The target is an RNA-binding protein from Sphingomonadales, or possibly one domain of it: MRVDKFLWFTRLTKTRAMAQAVAAGGHMRIDGRVIDRAHINVAPGNVLSFPLHDRVRVIRIEALPVRRGPAPEARACYSDLSPPPVDGGLAGT

The starting antibody Fv, with its heavy chain (HC) and light chain (LC) each numbered sequentially: VH: QVQLVQSGSELKKPGASVRISCKASGYTFTFYNMNWVRQAPGQGLEWMGWINTYTGNPTYAQAFTGRFVFSLDTSVNTAYLQINSLEAGDTAVYYCARPLSLITDSPGYWGQGTLVTVSS VL: QSALTQPPSASGSPGQSVTISCTGTSSDVRRMNYVSWYQQHPGSAPKLIIYEGSKRPSGVPDRFSGSKSGNTASLTVSGLQAEDEADYYCSSPLSLNEDVFGGGTKLTVL

Predicted complex (target, then binder):
Amino acid sequence: MRVDKFLWFTRLTKTRAMAQAVAAGGHMRIDGRVIDRAHINVAPGNVLSFPLHDRVRVIRIEALPVRRGPAPEARACYSDLSPPPVDGGLAGT
Amino acid sequence: QVQLVQSGSELKKPGASVRISCKASGYTFTFYNMNWVRQAPGQGLEWMGWINTYTGNPTYAQAFTGRFVFSLDTSVNTAYLQINSLEAGDTAVYYCARPLSLITDSPGYWGQGTLVTVSS
Amino acid sequence: QSALTQPPSASGSPGQSVTISCTGTSSDVRRMNYVSWYQQHPGSAPKLIIYEGSKRPSGVPDRFSGSKSGNTASLTVSGLQAEDEADYYCSSPLSLNEDVFGGGTKLTVL
């Protein structure tokens, strides 16, 4: 599945244009390796890192979405591995 | 603190198999791929590939497709390298190595190495 | 055969600076922005001293520095000390699924 489509379908971005910009902007990494193209394929187990809203997001792909579905369906497709914000708001899981 | 502790040295005959272990501690094992690196006596470092510790899917460098098998036991935070049909040219030190961070894949934490000697 | 070329040896006297080169054989110069450098003493595992061209892991002295010009990455060791005598390897990604090490440079402190 294309990484830009993954970002769009999983609601990691609010628009398709943002998904393409994040994926092609030269700052996204797949398993620690920088990409510069929005059409690179991703799969379950890949770790994505990318800047979004003044922070670096780090997520692991759990499943590939089949559509841009409701928020619970979208959130089931990835795990958030990002360090907590400066306030430490995430409880250990 | 991050630690990678490898199994002890092995002396083997040609045609045998060996399995090297790399036990991880001090971090979440499934968050980081595990690299394997070979160094023959008096030679340079060779990247053998890596295994995704979440899925168990290995990726082998082209020269290491065939007799080399990466595997895991996530219940004990351990990665394995198995070498089948050992040849004299497999005599080397084998290292496991973890990326420095979630963002950077450069191996920043290394096991102590495991010497495998293949001798008739 | 390595896709990264290093000189087989380098030398310097205590207190001097020594530069070790790492030249790619690829025309894609952007990969050289992601070069890592490793120091290896005899009998020891490699130690990461530079990553992503110029960044130092915590605990690595600032007398180790990395740079890039075109298709050549360079490691500079300033204020050379006897303990810097070691083998040095560069490394870079070739693709999303492939890495390579340079052939190594033996640094001798005279």
């Amino acid at each position: 599945m294309r990484v830009d489509k993954f970002l769009w379908f999983t609601r990691l971005t609010k628009t398709r244009a943002m998904a393409q910009a994040v994926a092609a902007g030269g700052h996204m990494r797949i398993d620690g390796r920088v990409i510069d193209r929005a059409h690179i394929n991703v799969a379950p187990g890949n770790v994505l890192s990318f800047p979004l809203h003044d922070r670096v997001r780090v997520i692991r792909i759990e499943a590939l979405p089949v559509r841009r579905g409701p928020a619970p369906e979208a959130r089931a497709c990835y795990s958030d591995l990002s360090p907590p914000p400066v306030d430490g708001g995430l409880a250990g899981t | 603190q991050v630690q990678l502790v490898q199994s002890g040295s092995e002396l083997k005959k040609p045609g045998a198999s060996v399995r090297i272990s790399c036990k991880a501690s001090g971090y979440t094992f499934t968050f980081y791929n595990m690299n394997w690196v070979r160094q023959a006596p008096g030679q340079g470092l060779e990247w053998m590939g890596w295994i995704n510790t979440y899925t168990g899917n290995p990726t082998y460098a082209q020269a290491f497709t065939g007799r080399f098998v990466f595997s895991l036991d996530t219940s004990v935070n351990t990665a394995y390298l198995q070498i089948n049909s050992l040849e004299a040219g497999d005599t080397a030190v084998y290292y496991c190595a973890r990326p420095l961070s979630l963002i950077t894949d450069s191996p920043g934490y290394w096991g102590q190495g495991t010497l495998v000697t293949v001798s008739s | 055969q390595s896709a990264l070329t290093q000189p087989p040896s380098a030398s310097g006297s205590p207190g001097q600076s020594v530069t070790i080169s790492c030249t790619g054989t690829s025309s894609d110069v952007r990969r050289m922005n992601y070069v890592s450098w490793y120091q290896q003493h005899p009998g020891s595992a490699p130690k990461l001293i530079i990553y992503e061209g110029s960044k130092r892991p915590s605990g690595v002295p600032d007398r180790f520095s990395g740079s890039k010009s075109g298709n050549t990455a360079s490691l500079t060791v300033s204020g050379l000390q006897a303990e810097d005598e070691a083998d040095y390897y560069c490394s870079s990604p070739l693709s999303l699924n492939e890495d390579v090490f340079g052939g190594g440079t033996k640094l001798t402190v005279l």

The site combined target strand residues, including G45, V58 and R60, with loop residues, notably R29, the stretch from D31 to D36, E62 and L81. Initially the HC met the strands and neighbouring loops, while the LC gathered around target R29, R33, V34 and D36. All structures and outcomes here were computed by a prediction model rather than measured.

## Variant 1

HC T30D/Y54F/I103P ranked far worse than the start, and the model could not place it reliably. HC T30 had only grazed target R60, but HC Y54 had packed against target R60 and E62 and hydrogen-bonded to E62. HC I103 had met target R29 through packing and a backbone hydrogen bond. Phenylalanine lacks the hydroxyl and proline constrains the backbone, so either could have contributed.

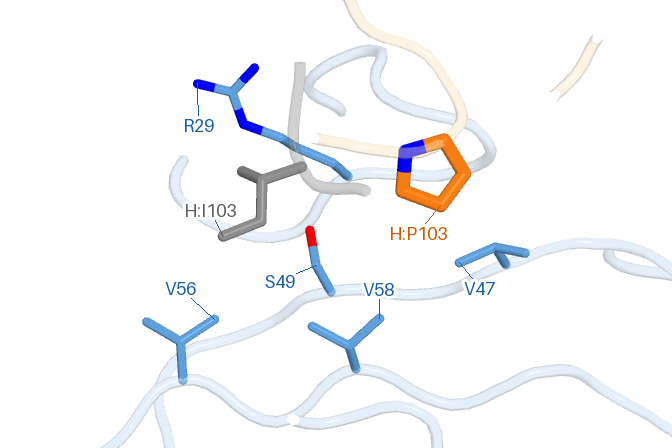
HC I103P laid onto the earlier pose near target R29, V47, S49, V56 and V58, with the old side chain gray, the new one orange and target residues blue. Dashes in these pictures mark polar contacts in a single prediction; the text counts only contacts that most of the models share.

## Variant 2

HC D105P brought a predicted gain and became the current lead. The aspartate in CDR-H3 had packed on target G32 and formed a salt bridge with target R33; proline kept only the packing. Stiffening the loop may have outweighed the lost charge pair.

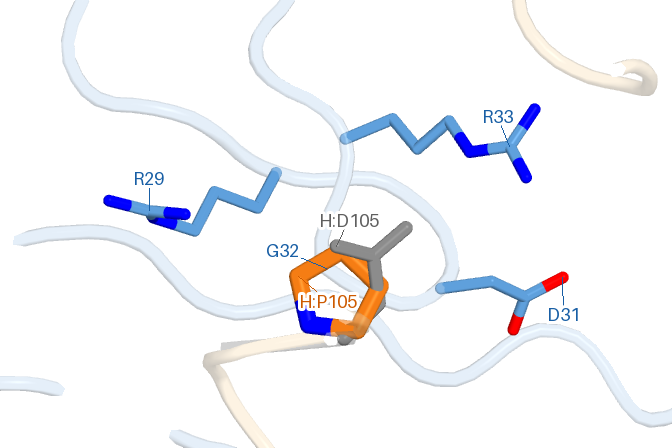
HC D105P beside target R29, D31, G32 and R33.

## Variant 3

LC N97T left the ranking essentially unchanged and was not kept. This CDR-L3 position went from brushing target R33 to making a backbone hydrogen bond with it. Neighbouring residues already held that arginine, which may explain why the bond added so little.

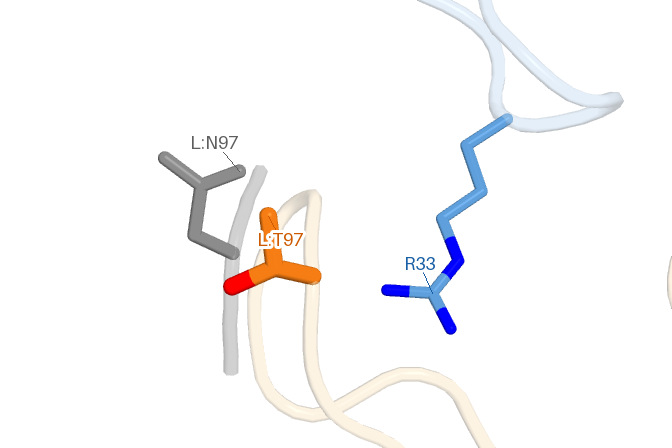
LC N97T beside target R33.

## Variant 4

HC Y54D caused a large predicted loss, leaving no dependable pose. Here the CDR-H2 tyrosine was changed alone. Aspartate is probably too short to reproduce its packing on target R60 and E62 or its hydrogen bond, and would bring negative charge near E62.

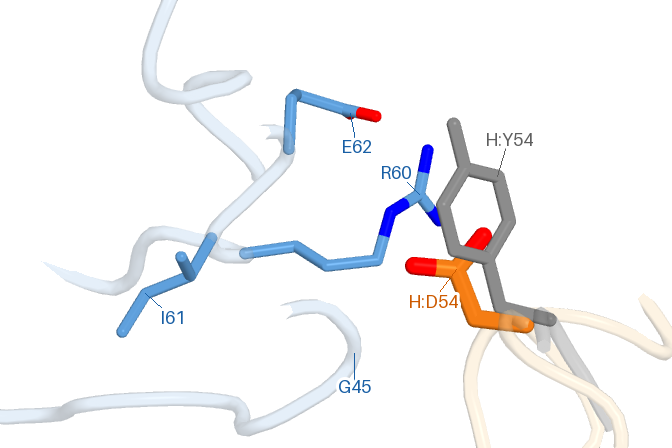
HC Y54D laid onto the earlier pose near target G45, R60, I61 and E62.

## Variant 5

HC Y54G with LC E98Y/D99W ranked far below the current lead, and its placement was uncertain. Glycine removed the ring that had rested on target R60 and E62. In CDR-L3, LC E98 had made a backbone hydrogen bond to target R33, and LC D99 a salt bridge that tryptophan cannot form. The damage could have come from either chain.

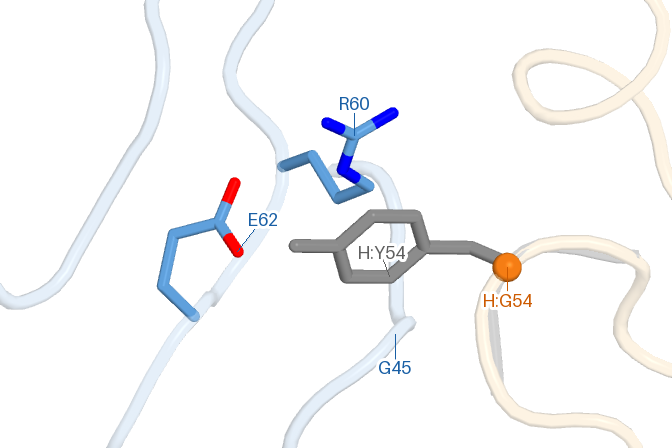
HC Y54G laid onto the earlier pose near target G45, R60 and E62.

## Variant 6

With HC T30F, the predicted loss was large and no convincing complex emerged. The CDR-H1 threonine had made only glancing contact with target R60, too little to explain the result. A bulky ring may have crowded the interface or disturbed the loop.

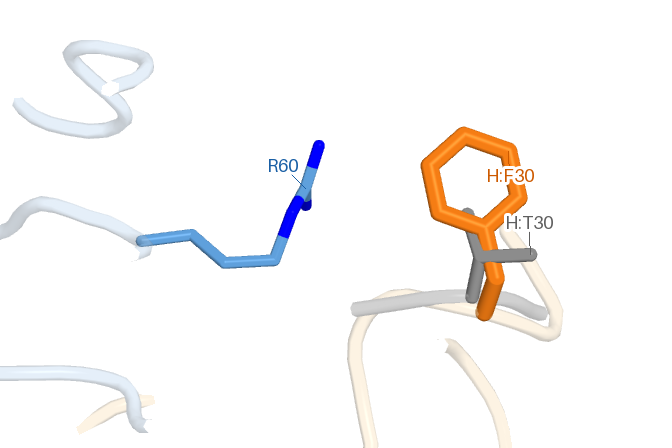
HC T30F near target R60.

## Variant 7

LC Y34W ranked worse than the current lead. Both rings packed on target V34 from CDR-L1, so the contacts did not account for the loss. The larger indole may simply have fitted less well.

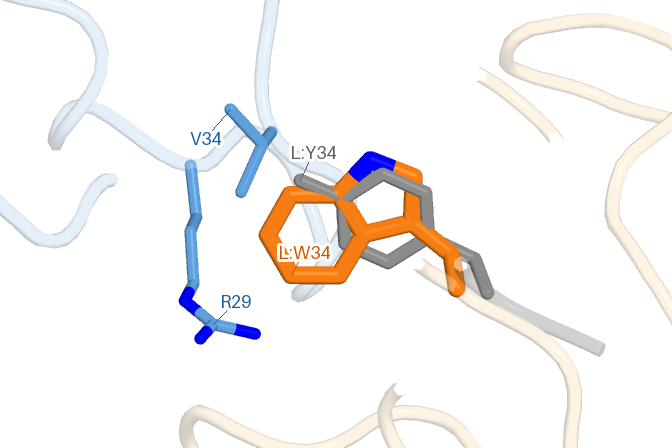
LC Y34W beside target R29 and V34.

## Variant 8

HC Y54R/T55H with LC R30S fell far down the ranking, without a trustworthy pose. Arginine replaced the tyrosine next to target R60 and E62, while HC T55 had only skimmed target P44 and G45. Serine could not preserve the salt bridge from LC R30 to target D36. Losing the tyrosine may have sufficed, but the effects were not separated.

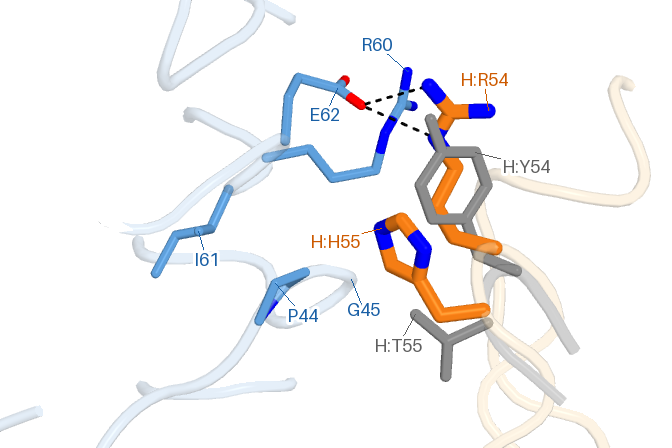
HC Y54R/T55H near target P44, G45, R60, I61 and E62.

## Variant 9

HC L102S produced a large predicted loss, and the model no longer settled on a binding mode. This CDR-H3 leucine had packed against target V58. A small polar serine would leave that hydrophobic surface poorly covered, suggesting that the leucine was an anchor.

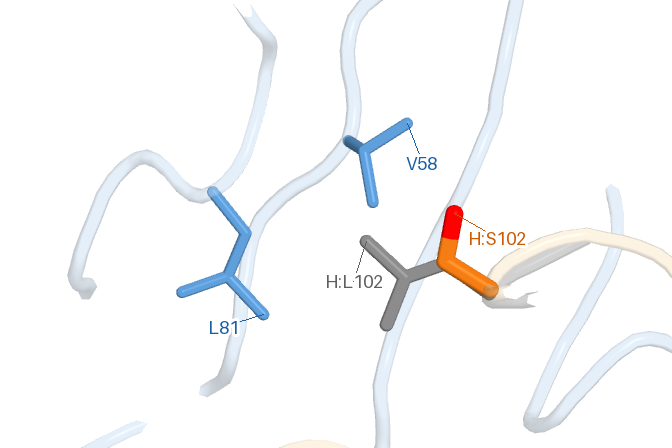
HC L102S laid onto the earlier pose near target V58 and L81.

## Variant 10

HC L102I with LC E52P/E98A also ranked far worse and could not be positioned with confidence. Isoleucine kept the hydrophobic character suited to target V58 but branches closer to the backbone. Proline removed the LC E52 carboxylate that had paired with target R29, and alanine replaced LC E98, whose backbone had bonded to target R33. No one change could be blamed.

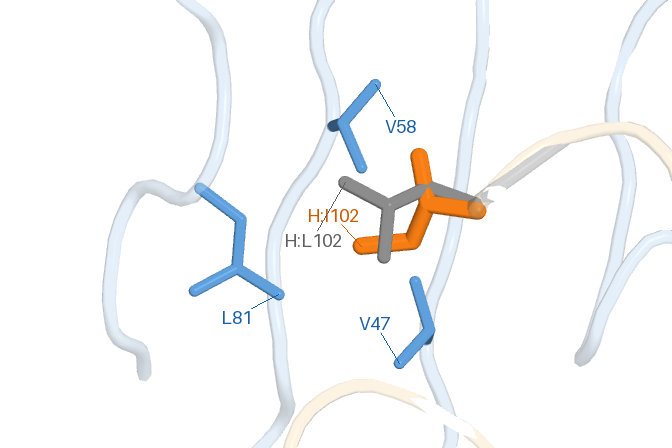
HC L102I laid onto the earlier pose near target V47, V58 and L81.

## Variant 11

HC N33I led to a large predicted loss and an unresolved pose. The CDR-H1 asparagine had lain in light contact with target D31, which hardly explains so large an effect. A branched hydrophobic group may sit badly beside that carboxylate, or may have unsettled the antibody's own loops.

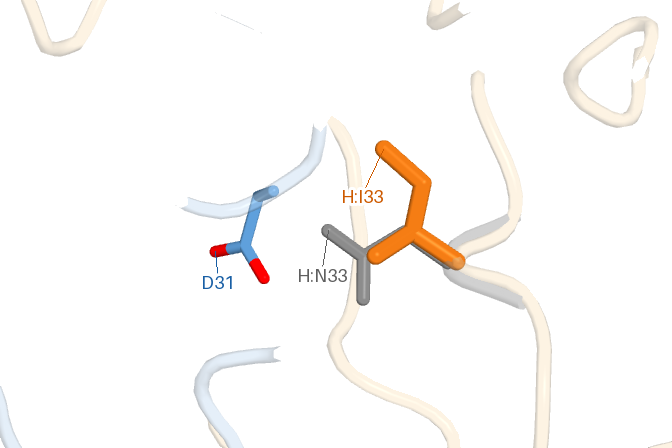
HC N33I laid onto the earlier pose near target D31.

## Variant 12

LC L96V ranked worse. Valine retained the backbone hydrogen bond to target R33 but lost the leucine's packing on target I40, presumably for lack of reach. The neighbouring LC S95 also lost its backbone bond to target R33.

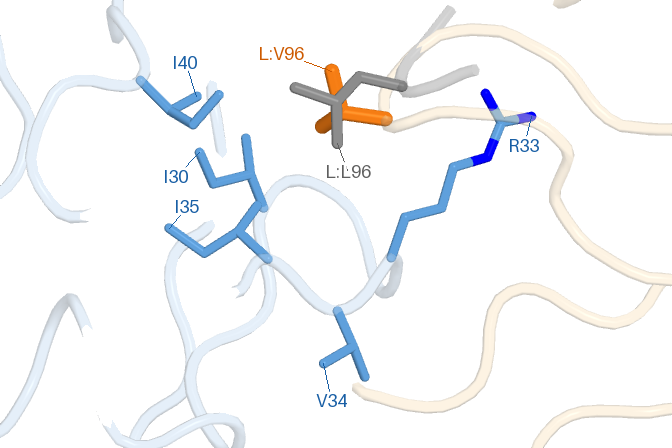
LC L96V among target I30, R33, V34, I35 and I40.

## Variant 13

HC F31I made no appreciable difference to the ranking, so the current lead stayed. The CDR-H1 ring had packed on target L81, whereas isoleucine merely brushed target R60. Elsewhere, HC P105 and LC L96 gained packing on target R33, and LC S95 lost its backbone bond to it. These shifts may have offset one another.

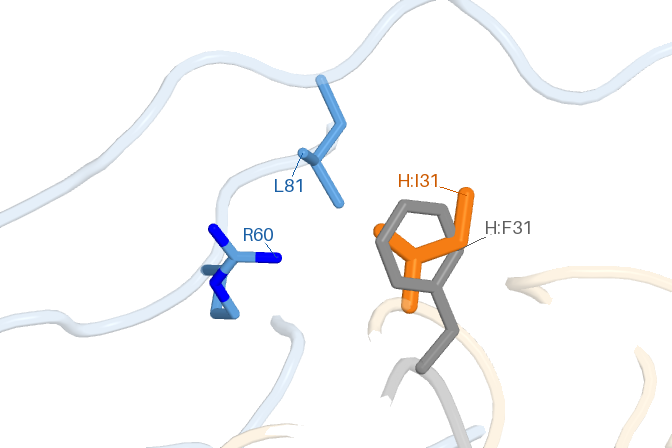
HC F31I near target R60 and L81.

## Variant 14

HC T28I/F31Y with LC N97H ranked better, and all three changes passed into the current lead. HC position 28 had no persistent target contact before or after, HC Y31 packed on target L81 as phenylalanine had, and LC H97 grazed target R33 like the asparagine before it. The contacts offered no explanation, and no single change could take the credit.

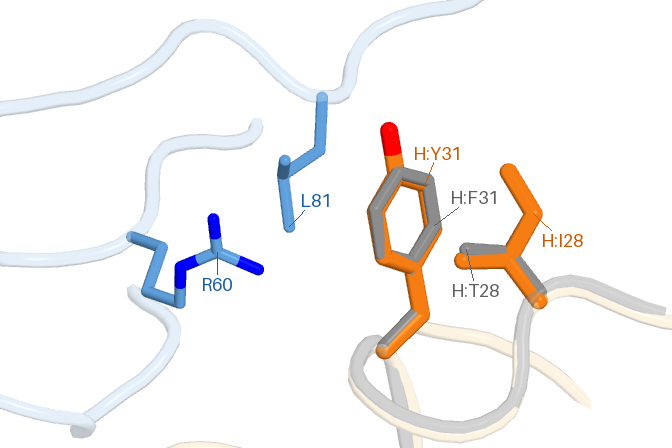
HC T28I/F31Y near target R60 and L81.

## Variant 15

LC P57A ranked about level with the current lead and was not carried forward. Neither residue at this CDR-L2 position made lasting contact with the target, consistent with the neutral result.

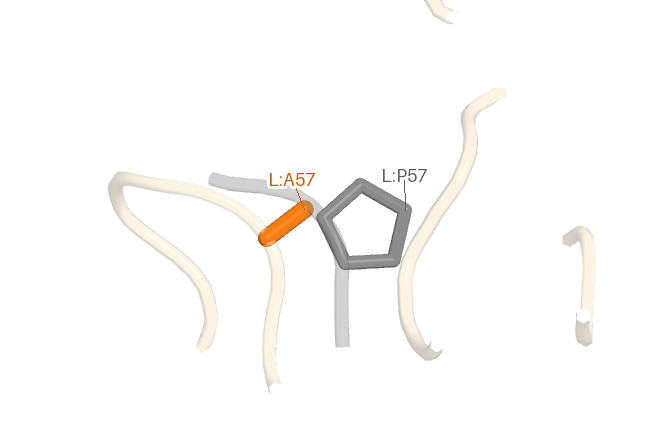
LC P57A, with no target residue close enough to be drawn.

## Variant 16

HC Y54Q with LC Y34F/L96Y suffered a large predicted loss and yielded no reliable arrangement. Glutamine can hydrogen-bond but lacks the ring that had packed on target R60 and E62. LC Y34, which had lain against target V34, lost its hydroxyl. LC L96 had bonded to target R33 through its backbone and packed on target I35 and I40, where tyrosine may have been too bulky. Their individual shares remained unknown.

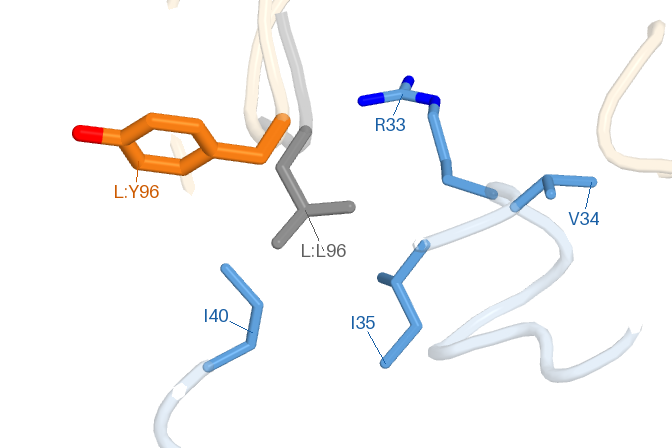
LC L96Y laid onto the earlier pose near target R33, V34, I35 and I40.

## Variant 17

HC S101D gave a predicted gain and became the current lead. Neither serine nor aspartate held a steady contact with the target, but nearby HC I103 gained packing on target V58. The benefit may therefore have been indirect, through the shape of CDR-H3.

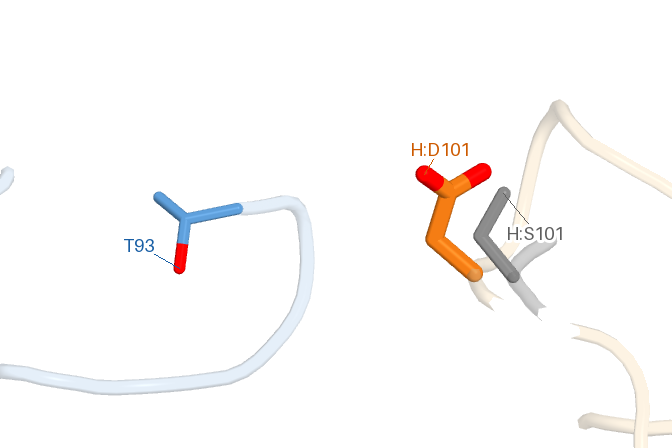
HC S101D near target T93.

## The resulting design

Variant 17 was the best overall, carrying HC T28I/F31Y/S101D/D105P and LC N97H. It ranked far better than the start, with a confidently predicted interface.

Its sequences were: VH: QVQLVQSGSELKKPGASVRISCKASGYIFTYYNMNWVRQAPGQGLEWMGWINTYTGNPTYAQAFTGRFVFSLDTSVNTAYLQINSLEAGDTAVYYCARPLDLITPSPGYWGQGTLVTVSS VL: QSALTQPPSASGSPGQSVTISCTGTSSDVRRMNYVSWYQQHPGSAPKLIIYEGSKRPSGVPDRFSGSKSGNTASLTVSGLQAEDEADYYCSSPLSLHEDVFGGGTKLTVL

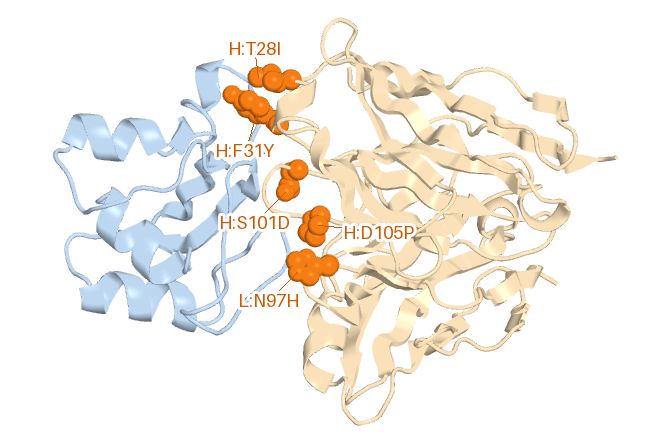
The whole final complex, with the target pale blue, the binder pale orange and side chains that differ from the start as orange spheres.

## What the predictions favor

On the HC, the predictions favor tyrosine at 54, packing on target R60 and E62 and hydrogen-bonding to E62, and leucine at 102, covering target V58 and L81. Every variant altering either ranked far worse, although only HC Y54D and L102S were tested alone. In the final model, HC I103 extended the packing to target R29, S49 and V58, HC Y31 rested on target L81, HC W50 lay against target D31 and R33, and HC N52 bonded to the backbone of target G45. Aspartate at HC 101 and proline at HC 105 were each favored, possibly for shaping CDR-H3.

On the LC, the predictions favor leucine at 96, reaching target I35 and I40, and tyrosine at 34 against target V34. Complementary charges completed the modelled interface: LC R30 with target D36, LC E52 with target R29, and LC D99 with target R33. These were only ever changed in combination, so their separate worth is uncertain.

The predictions argue against shortening LC L96, enlarging LC Y34, or putting phenylalanine at HC 30 or isoleucine at HC 33, even though those HC positions had little direct contact. HC 31 and LC 57 and 97 appeared more tolerant. Overall, they favor preserving closely fitted aromatic and aliphatic anchors while adjusting the loop residues around them.